The target is an orphan protein from Gammaproteobacteria.

Target sequence: MELYKQEFGQNFDLGFDFKDHPYLIDKSWHNDQCPSFYFKVGEQYYVLWVDYADVEQREEDTPRYVIVEAINEGTSELPEVYAGGGKIVFECEGYTDLKLFLACSQQSHVTH

Starting nanobody, numbered sequentially along the chain: EVQLVESGGGLVQAGGSLRLSCVASGITISNLFLAWYRQPPGNERDWVATIFRQYTRYADSVKGRFTVSRDNAKNTLYLQMNSLEPEDTATYYCWDFNNKIWGQGTLVTVSS

Backbone model:
């Protein structure tokens, strides 16, 4: 059973199929507000926070999906990824926009 | 207060090139998640390209022909369109995913 379901409930709805995004690494913990996943783009780590679909269940007045810059304070083999104090780089309510952002971040094109 | 204004549209022969501009005011675009969309006559708005920092992604129909870029000093998003086809005829819009703002659009007509 996926870690986020262990930590937040077997019926937690991400709003998308986790299998479509294999680069997301589940780091969910029950003492956090909602599930979280880290990913890497180049050398920069990010954390995706996935809140409840139902606004009434959310602890913060924020969109369902929030992506922040993060730091790996561990090693590449044993990551310890923290989002605390990181800049919010993207947030959205619906999966359609999240999907576009994640797909863009996983495409390797050099632009200026 | 915050505006995106597209320009550079016009009539062009098939095989030709155009460069569209999207000038932002009231916001700084350097770290935003931005896109180009297009609306062919009588059809829905379609995604064309996205850019976040140095990362870009393109719709399959325009890959290799279109290039999205950004000039932070001019606070301007560009779309370089090469090898234009009649199927590229549309009103082109820039979109800011972070602030949820559309531009007004610029019409591109590609003649055979």
């Amino acid at each position: 059973m996926e870690l986020y379901k262990q930590e937040f409930g077997q019926n937690f709805d991400l709003g998308f199929d986790f299998k479509d995004h294999p680069y997301l690494i589940d780091k969910s913990w029950h003492n956090d507000q909602c599930p979280s996943f880290y990913f890497k783009v180049g050398e920069q780590y990010y954390v995706l926070w996935v809140d409840y679909a139902d606004v009434e269940q959310r602890e913060e007045d924020t969109p369902r999906y929030v992506i922040v810059e993060a730091i790996n304070e561990g090693t590449s083999e044993l990551p310890e990824v923290y989002a605390g104090g990181g800049k919010i780089v993207f947030e959205c309510e619906g999966y359609t926009d999240l999907k576009l952002f994640l797909a863009c971040s996983q495409q390797s094109h050099v632009t200026h | 207060e915050v505006q995106l204004v597209e320009s550079g549209g016009g009539l062009v022969q098939a095989g030709g090139s155009l460069r569209l501009s999207c000038v932002a005011s009231g916001i700084t675009i350097s770290n935003l998640f931005l896109a180009w969309y297009r609306q062919p006559p009588g059809n829905e708005r379609d995604w064309v390209a996205t850019i976040f920092r140095q990362y870009t992604r393109y719709a399959d129909s325009v890959k290799g022909r279109f290039t999205v870029s950004r000039d932070n000093a001019k606070n301007t998003l560009y779309l370089q369109m090469n090898s234009l086809e009649p199927e590229d005829t549309a009103t082109y819009y820039c979109w800011d995913f972070n602030n949820k703002i559309w531009g007004q659009g610029t019409l591109v007509t590609v003649s055979s």

All structures and binding effects here are predicted from computer models, not measured.

## Phe97Met

Binder Phe97, in CDR3, packs against the target's Phe90, Asp97 and Leu100. How does Phe97Met affect affinity?

Predicted affinity drops sharply, and the starting design remains the parent. The variant has no reliable binding pose, so its contacts are unknown. A flexible methionine may be a poor substitute for a flat, rigid ring.

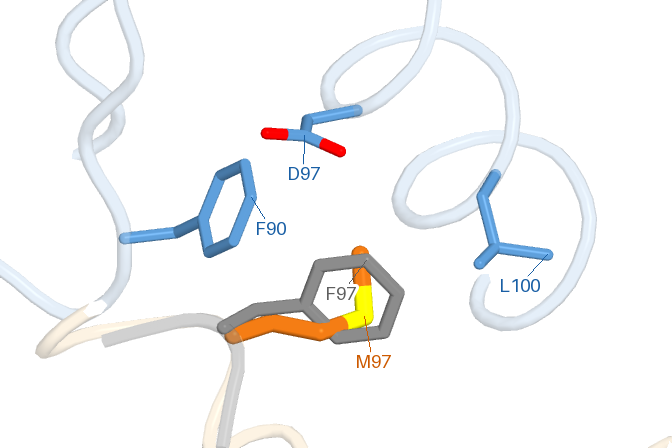
Phe97Met beside target Phe90, Asp97 and Leu100, with the old side chain gray, the new one orange and target residues blue. Throughout, dashed lines are the polar contacts of just the one model drawn; the text goes by what most predictions agree on, which may be fewer bonds.

## Phe97Ile

Phe97Ile replaces the same ring, which rests on target Phe90, Asp97 and Leu100. Is this variant a worse binder than the parent?

Yes, it is predicted to bind far worse and is dropped. Again the model finds no convincing placement. With methionine and isoleucine both falling short, hydrophobicity alone seems insufficient here.

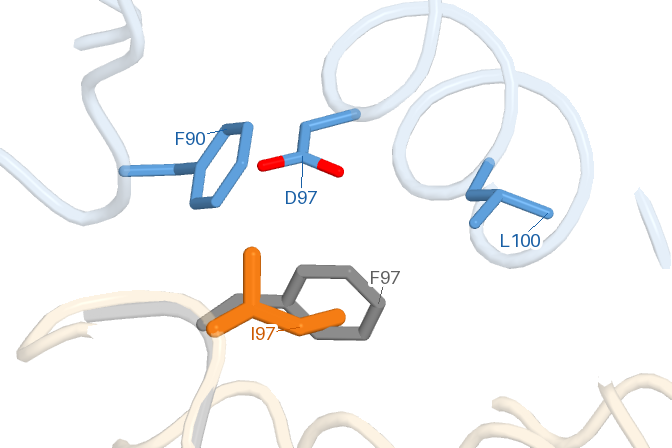
Phe97Ile overlaid on the parent's pose, near target Phe90, Asp97 and Leu100.

## Tyr55Leu

Binder Tyr55, in CDR2, touches target Val41 and Cys104. Would binding be better or worse after Tyr55Leu?

Better, by prediction, and this variant becomes the parent. Leucine keeps both contacts and adds target Ser105, although binder Thr50 loses touch with Cys104. The smaller side chain probably settles more easily against the target's helix.

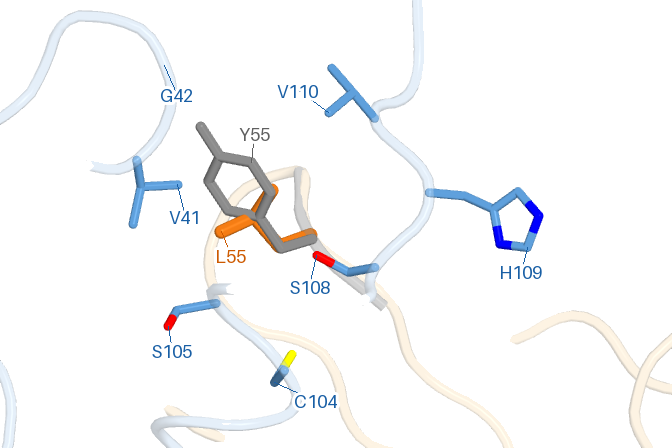
Tyr55Leu with target residues including Val41, Cys104 and Ser105.

## Phe52Trp

Binder Phe52, in CDR2, lies against target Val89 and Phe101. Is binding lost with Phe52Trp?

No, computed binding improves, and the edit is carried forward. Tryptophan holds those contacts and also reaches target Val41, Tyr46 and Ser105. Its larger ring system likely fills space between the strands and the helix that phenylalanine leaves open.

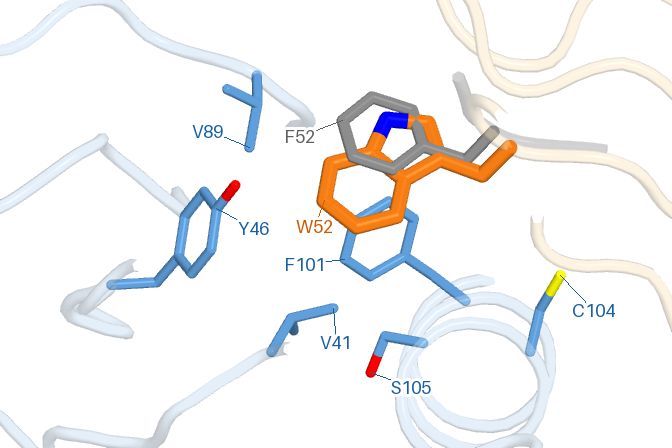
Phe52Trp among target Val41, Tyr46, Val89, Phe101 and Ser105.

## Leu32Asn/Arg57Leu

Binder Leu32, in CDR1, has no consistent target contact, while Arg57, in CDR2, packs on target Ala103 and Cys104. Where does Leu32Asn/Arg57Leu stand relative to the parent?

It is ahead in predicted binding, and both edits enter the new parent. Asn32 also makes no lasting contact, whereas Leu57 touches target Ala103, Cys104 and Gln107. Leucine may suit this uncharged patch better than arginine, but neither edit is tested alone, so the credit cannot be assigned.

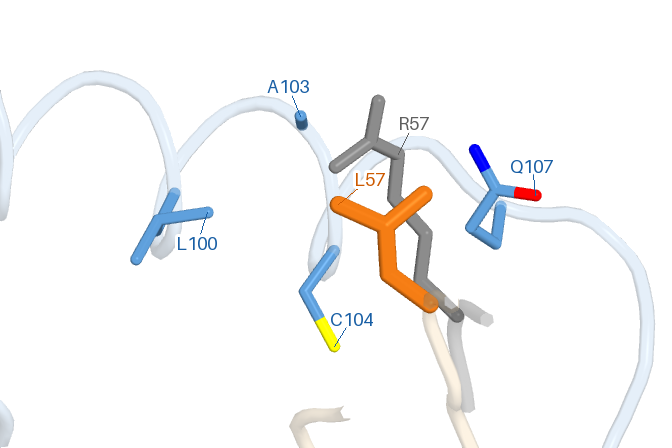
Arg57Leu beside target Leu100, Ala103, Cys104 and Gln107.

## Trp52Tyr/Leu55Tyr

Binder Trp52 contacts target Val41, Tyr46, Val89, Phe101 and Ser105, and Leu55 now lies along target Cys104, Ser105, Gln107 and His109. Does Trp52Tyr/Leu55Tyr gain or lose affinity?

It loses a great deal of predicted affinity, so the parent stays. No dependable pose emerges. The pair shrinks the ring at 52 and undoes the earlier edit at 55, and either could contribute.

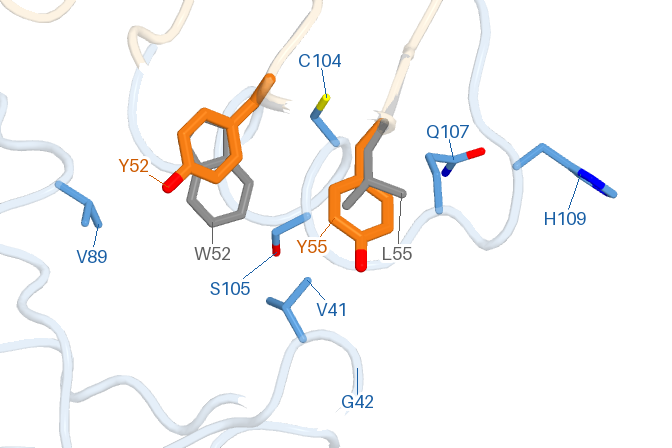
Trp52Tyr/Leu55Tyr overlaid on the parent's pose, near target Val41, Val89, Cys104, Ser105 and His109.

## Phe33Gln/Asn98Val

Binder Phe33, in CDR1, packs against target Phe90, Leu100, Phe101 and Cys104. Asn98, in CDR3, hydrogen-bonds to the backbone of target Val89. What does Phe33Gln/Asn98Val do to affinity?

Modelled affinity falls steeply, and the variant is set aside. Its placement is uncertain. Glutamine brings a polar group to a hydrophobic patch, and valine's side chain cannot hydrogen-bond, so both are plausible causes.

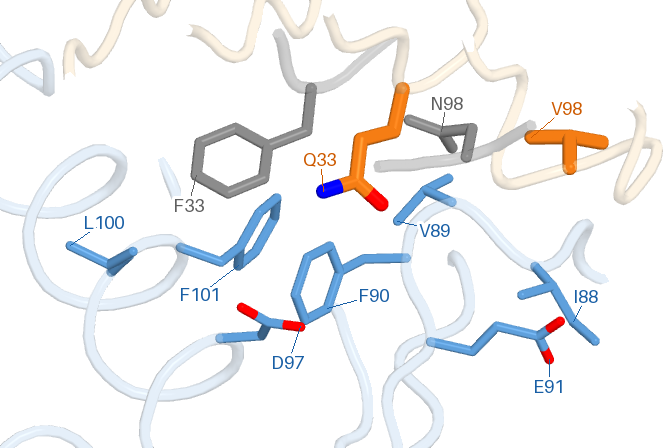
Phe33Gln/Asn98Val near target Val89, Phe90, Leu100 and Phe101.

## Gln54Thr

Binder Gln54, in CDR2, only grazes target His109, Val110 and Thr111. Does Gln54Thr make a worse binder than the parent?

No, it is expected to bind about the same, and the parent is kept. Threonine just brushes His109. Such light contact with the target's terminal loop probably contributes little.

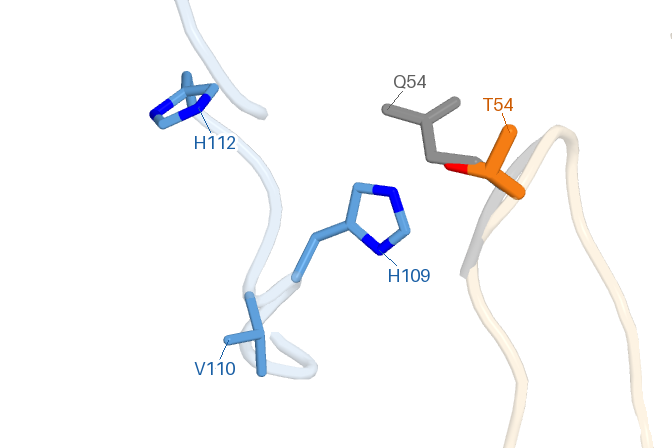
Gln54Thr near target His109, Val110 and His112.

## Phe33Trp/Arg53Leu

Binder Phe33 sits on target Phe90, Leu100, Phe101 and Cys104. Arg53, in CDR2, hydrogen-bonds to target Tyr46 and forms a salt bridge with Glu69. Would Phe33Trp/Arg53Leu bind better or worse?

Much worse, according to the prediction, and neither edit is kept. Trp33 trades target Cys104 for Asp97, while binder Thr50 regains contact with Cys104. Leu53 makes neither polar interaction and hardly reaches Tyr46. Losing those interactions is a likely cost, though the bulkier ring at 33 may share the blame.

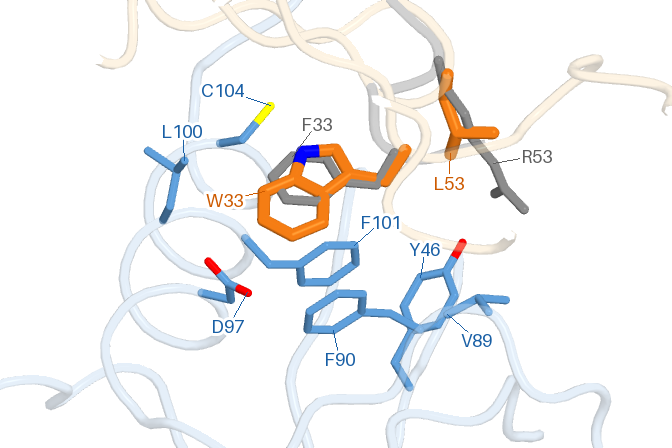
Phe33Trp/Arg53Leu with target Tyr46, Phe90, Asp97, Leu100, Phe101 and Cys104.

## Trp52Leu

Binder Trp52 bridges the target's strand residues Val41, Tyr46 and Val89 and helix residues Phe101 and Ser105. Is binding lost with Trp52Leu?

Yes, predicted binding declines severely, and the parent stands. The model cannot place the variant with confidence. Leucine is hydrophobic but presumably too small to span this site.

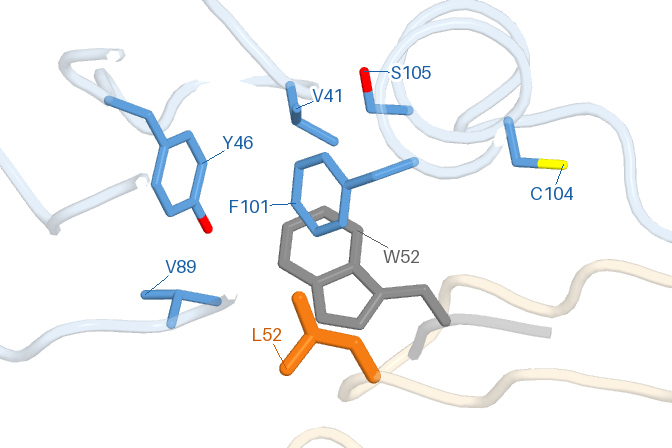
Trp52Leu among target Val41, Tyr46, Val89, Phe101 and Ser105.

## Tyr58Phe

Binder Tyr58, in CDR2, has no persistent contact with the target. Where does Tyr58Phe stand against the parent?

It is about level in computed binding and is not adopted. Phenylalanine makes no regular contact either, so the missing hydroxyl probably has no role at the interface.

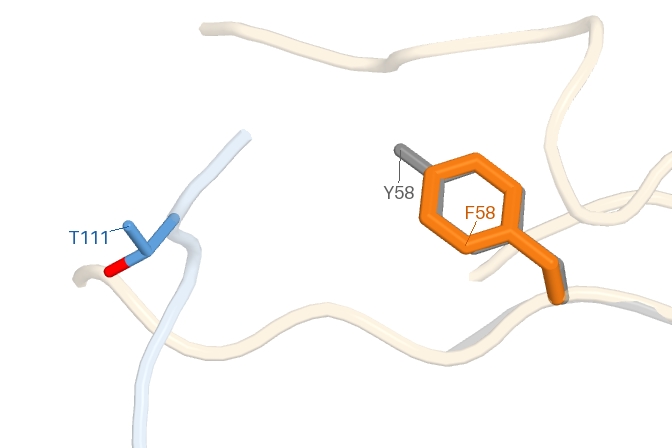
Tyr58Phe with target Thr111.

## Trp52His

Trp52His puts a different aromatic ring where the binder meets target Val41, Tyr46, Val89, Phe101 and Ser105. Does the variant gain or lose affinity?

It is predicted to lose heavily and is discarded. No trustworthy pose is found. Histidine is smaller and more polar than tryptophan, which likely suits this largely hydrophobic site poorly.

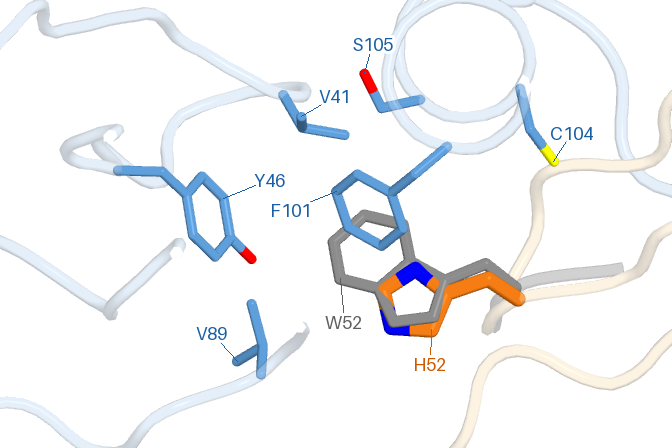
Trp52His overlaid on the parent's pose, among target Val41, Tyr46, Val89 and Phe101.

## Trp52Leu/Phe97Ile

Binder Trp52 fills the site around target Val89 and Phe101, and Phe97 now packs on target Phe90 and Asp97. What is the effect of Trp52Leu/Phe97Ile on affinity?

Predicted affinity decreases greatly, leaving the parent in place. The binding arrangement is unresolved. Each edit has already been very costly alone, and combining them shows no sign of compensation.

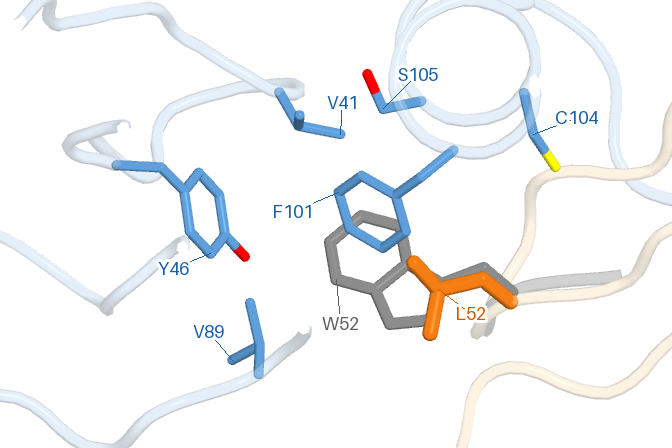
Trp52Leu from this pair, overlaid on the parent's pose near target Val41, Tyr46, Val89 and Phe101.

## Trp52Tyr/Leu57Glu

Binder Trp52 touches target Val41, Tyr46, Val89, Phe101 and Ser105, while Leu57 covers target Ala103, Cys104 and Gln107. Is Trp52Tyr/Leu57Glu a worse binder than the parent?

Yes, far worse in the model, and it goes no further. It has no well-defined pose. Tyrosine may underfill the site at 52, and glutamate puts a charge on an uncharged patch, but their effects cannot be separated.

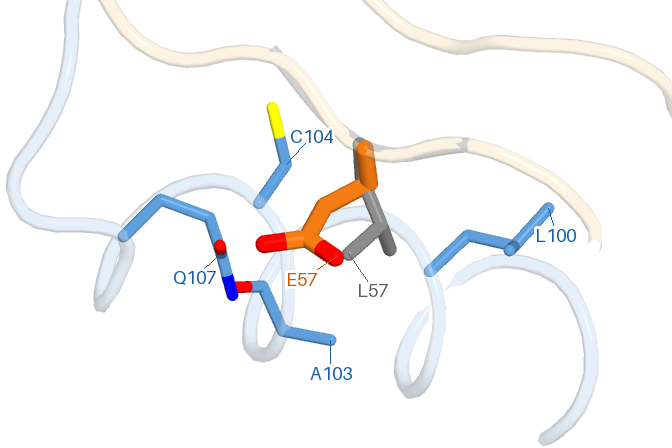
Leu57Glu from this pair, overlaid on the parent's pose near target Ala103, Cys104 and Gln107.

## Thr56Ser

Binder Thr56, in CDR2, makes only slight contact with target Cys104 and Gln107. Would binding be better or worse after Thr56Ser?

Neither: predicted binding is similar, and the parent is unchanged. Serine skims the same residues, suggesting that threonine's methyl group adds little.

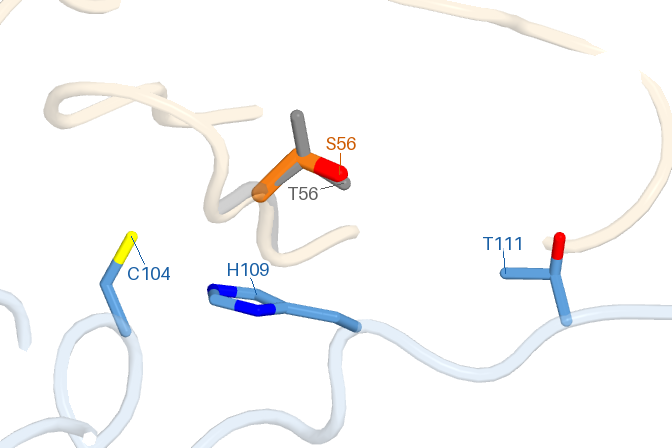
Thr56Ser near target Cys104, His109 and Thr111.

## Thr56Gln/Phe97Asn

Binder Thr56 brushes target Cys104 and Gln107, and Phe97 rests against target Phe90 and Asp97. Is binding lost with Thr56Gln/Phe97Asn?

Yes, modelled binding declines, and the variant is not kept. Gln56 stays as peripheral as threonine. Asn97 still touches target Phe90 and adds a hydrogen bond to the Glu91 backbone, but loses Asp97. Elsewhere in the binder, Thr50 gains contact with target Cys104 and Phe33 loses it. The new bond may not repay the loss of the ring, although Gln56 could also play a part.

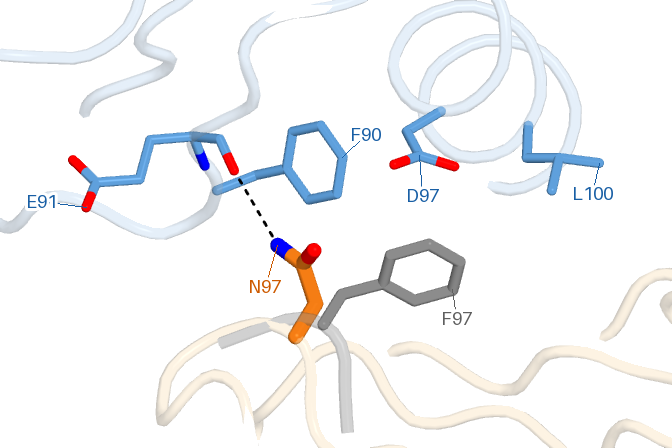
Phe97Asn beside target Phe90, Glu91, Asp97 and Leu100.

## Trp52Phe

Trp52Phe restores the binder's original residue where tryptophan contacts target Val41, Tyr46, Val89, Phe101 and Ser105. Where does this variant stand relative to the parent?

It is far behind in predicted binding, so tryptophan stays. Phenylalanine reaches only Val89 and Phe101. This single reversal supports the idea that the broader ring matters because it fills the site.

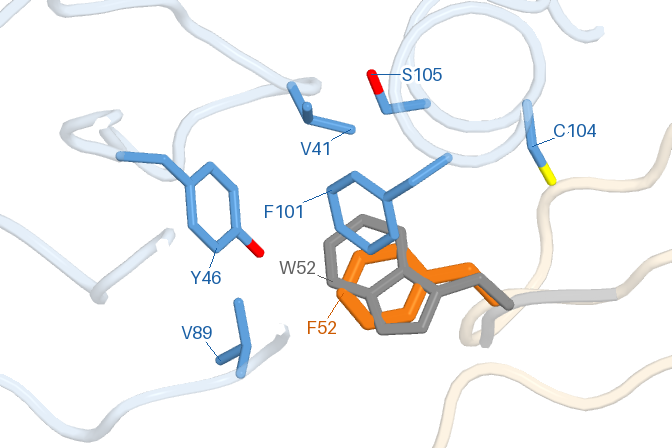
Trp52Phe among target Val41, Tyr46, Val89, Phe101 and Ser105.

## Leu55Ile

Binder Leu55 packs along target Cys104, Ser105, Gln107 and His109. Does Leu55Ile gain or lose affinity?

It loses predicted affinity, and leucine is retained. Isoleucine keeps the other contacts but misses His109. The two residues are the same size, so branching closer to the backbone probably spoils the fit.

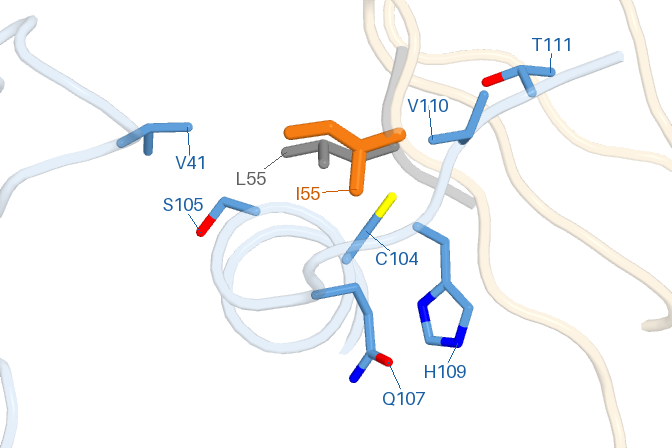
Leu55Ile beside target Cys104, Ser105, Gln107 and His109.

## What the target wants

The best design carries Leu32Asn/Phe52Trp/Tyr55Leu/Arg57Leu. It has a confidently modelled interface and is predicted to bind far better than the starting nanobody.

Final sequence: EVQLVESGGGLVQAGGSLRLSCVASGITISNNFLAWYRQPPGNERDWVATIWRQLTLYADSVKGRFTVSRDNAKNTLYLQMNSLEPEDTATYYCWDFNNKIWGQGTLVTVSS

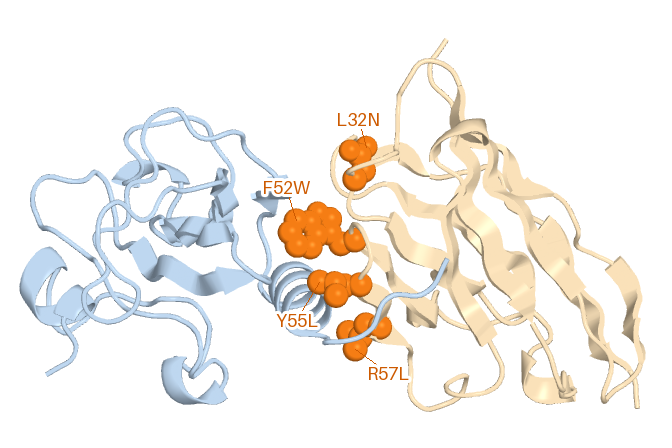
The final complex, with the target pale blue, the binder pale orange and side chains that differ from the start as orange spheres.

The predictions favor a binder that covers the hydrophobic surface where the target's helix meets its strands. The clearest preference is for tryptophan at binder position 52, reaching from target Val41, Tyr46 and Val89 to Phe101 and Ser105. Phenylalanine is favored at binder position 97, against target Phe90. Binder Phe33 and framework Trp47 extend the aromatic cover over target Leu100, though neither is tested alone. Near target Cys104, leucine is preferred to tyrosine or isoleucine at binder position 55, and leucine at 57 is supported as part of a pair.

Polar contacts complete the modelled interface: binder Arg53 engages target Tyr46 and Glu69, while binder Asn98 and Lys100 hydrogen-bond to the backbones of target Val89 and Glu91. These look worth preserving, although their individual contributions are unknown. Binder positions 54, 56 and 58 tolerate the conservative edits tried, with no predicted gain.

The predictions argue most firmly against smaller side chains at binder position 52 and aliphatic replacements at 97. More tentatively, they disfavor polar groups at 33, a charge at 57 and hydrophobic replacements for Arg53 or Asn98.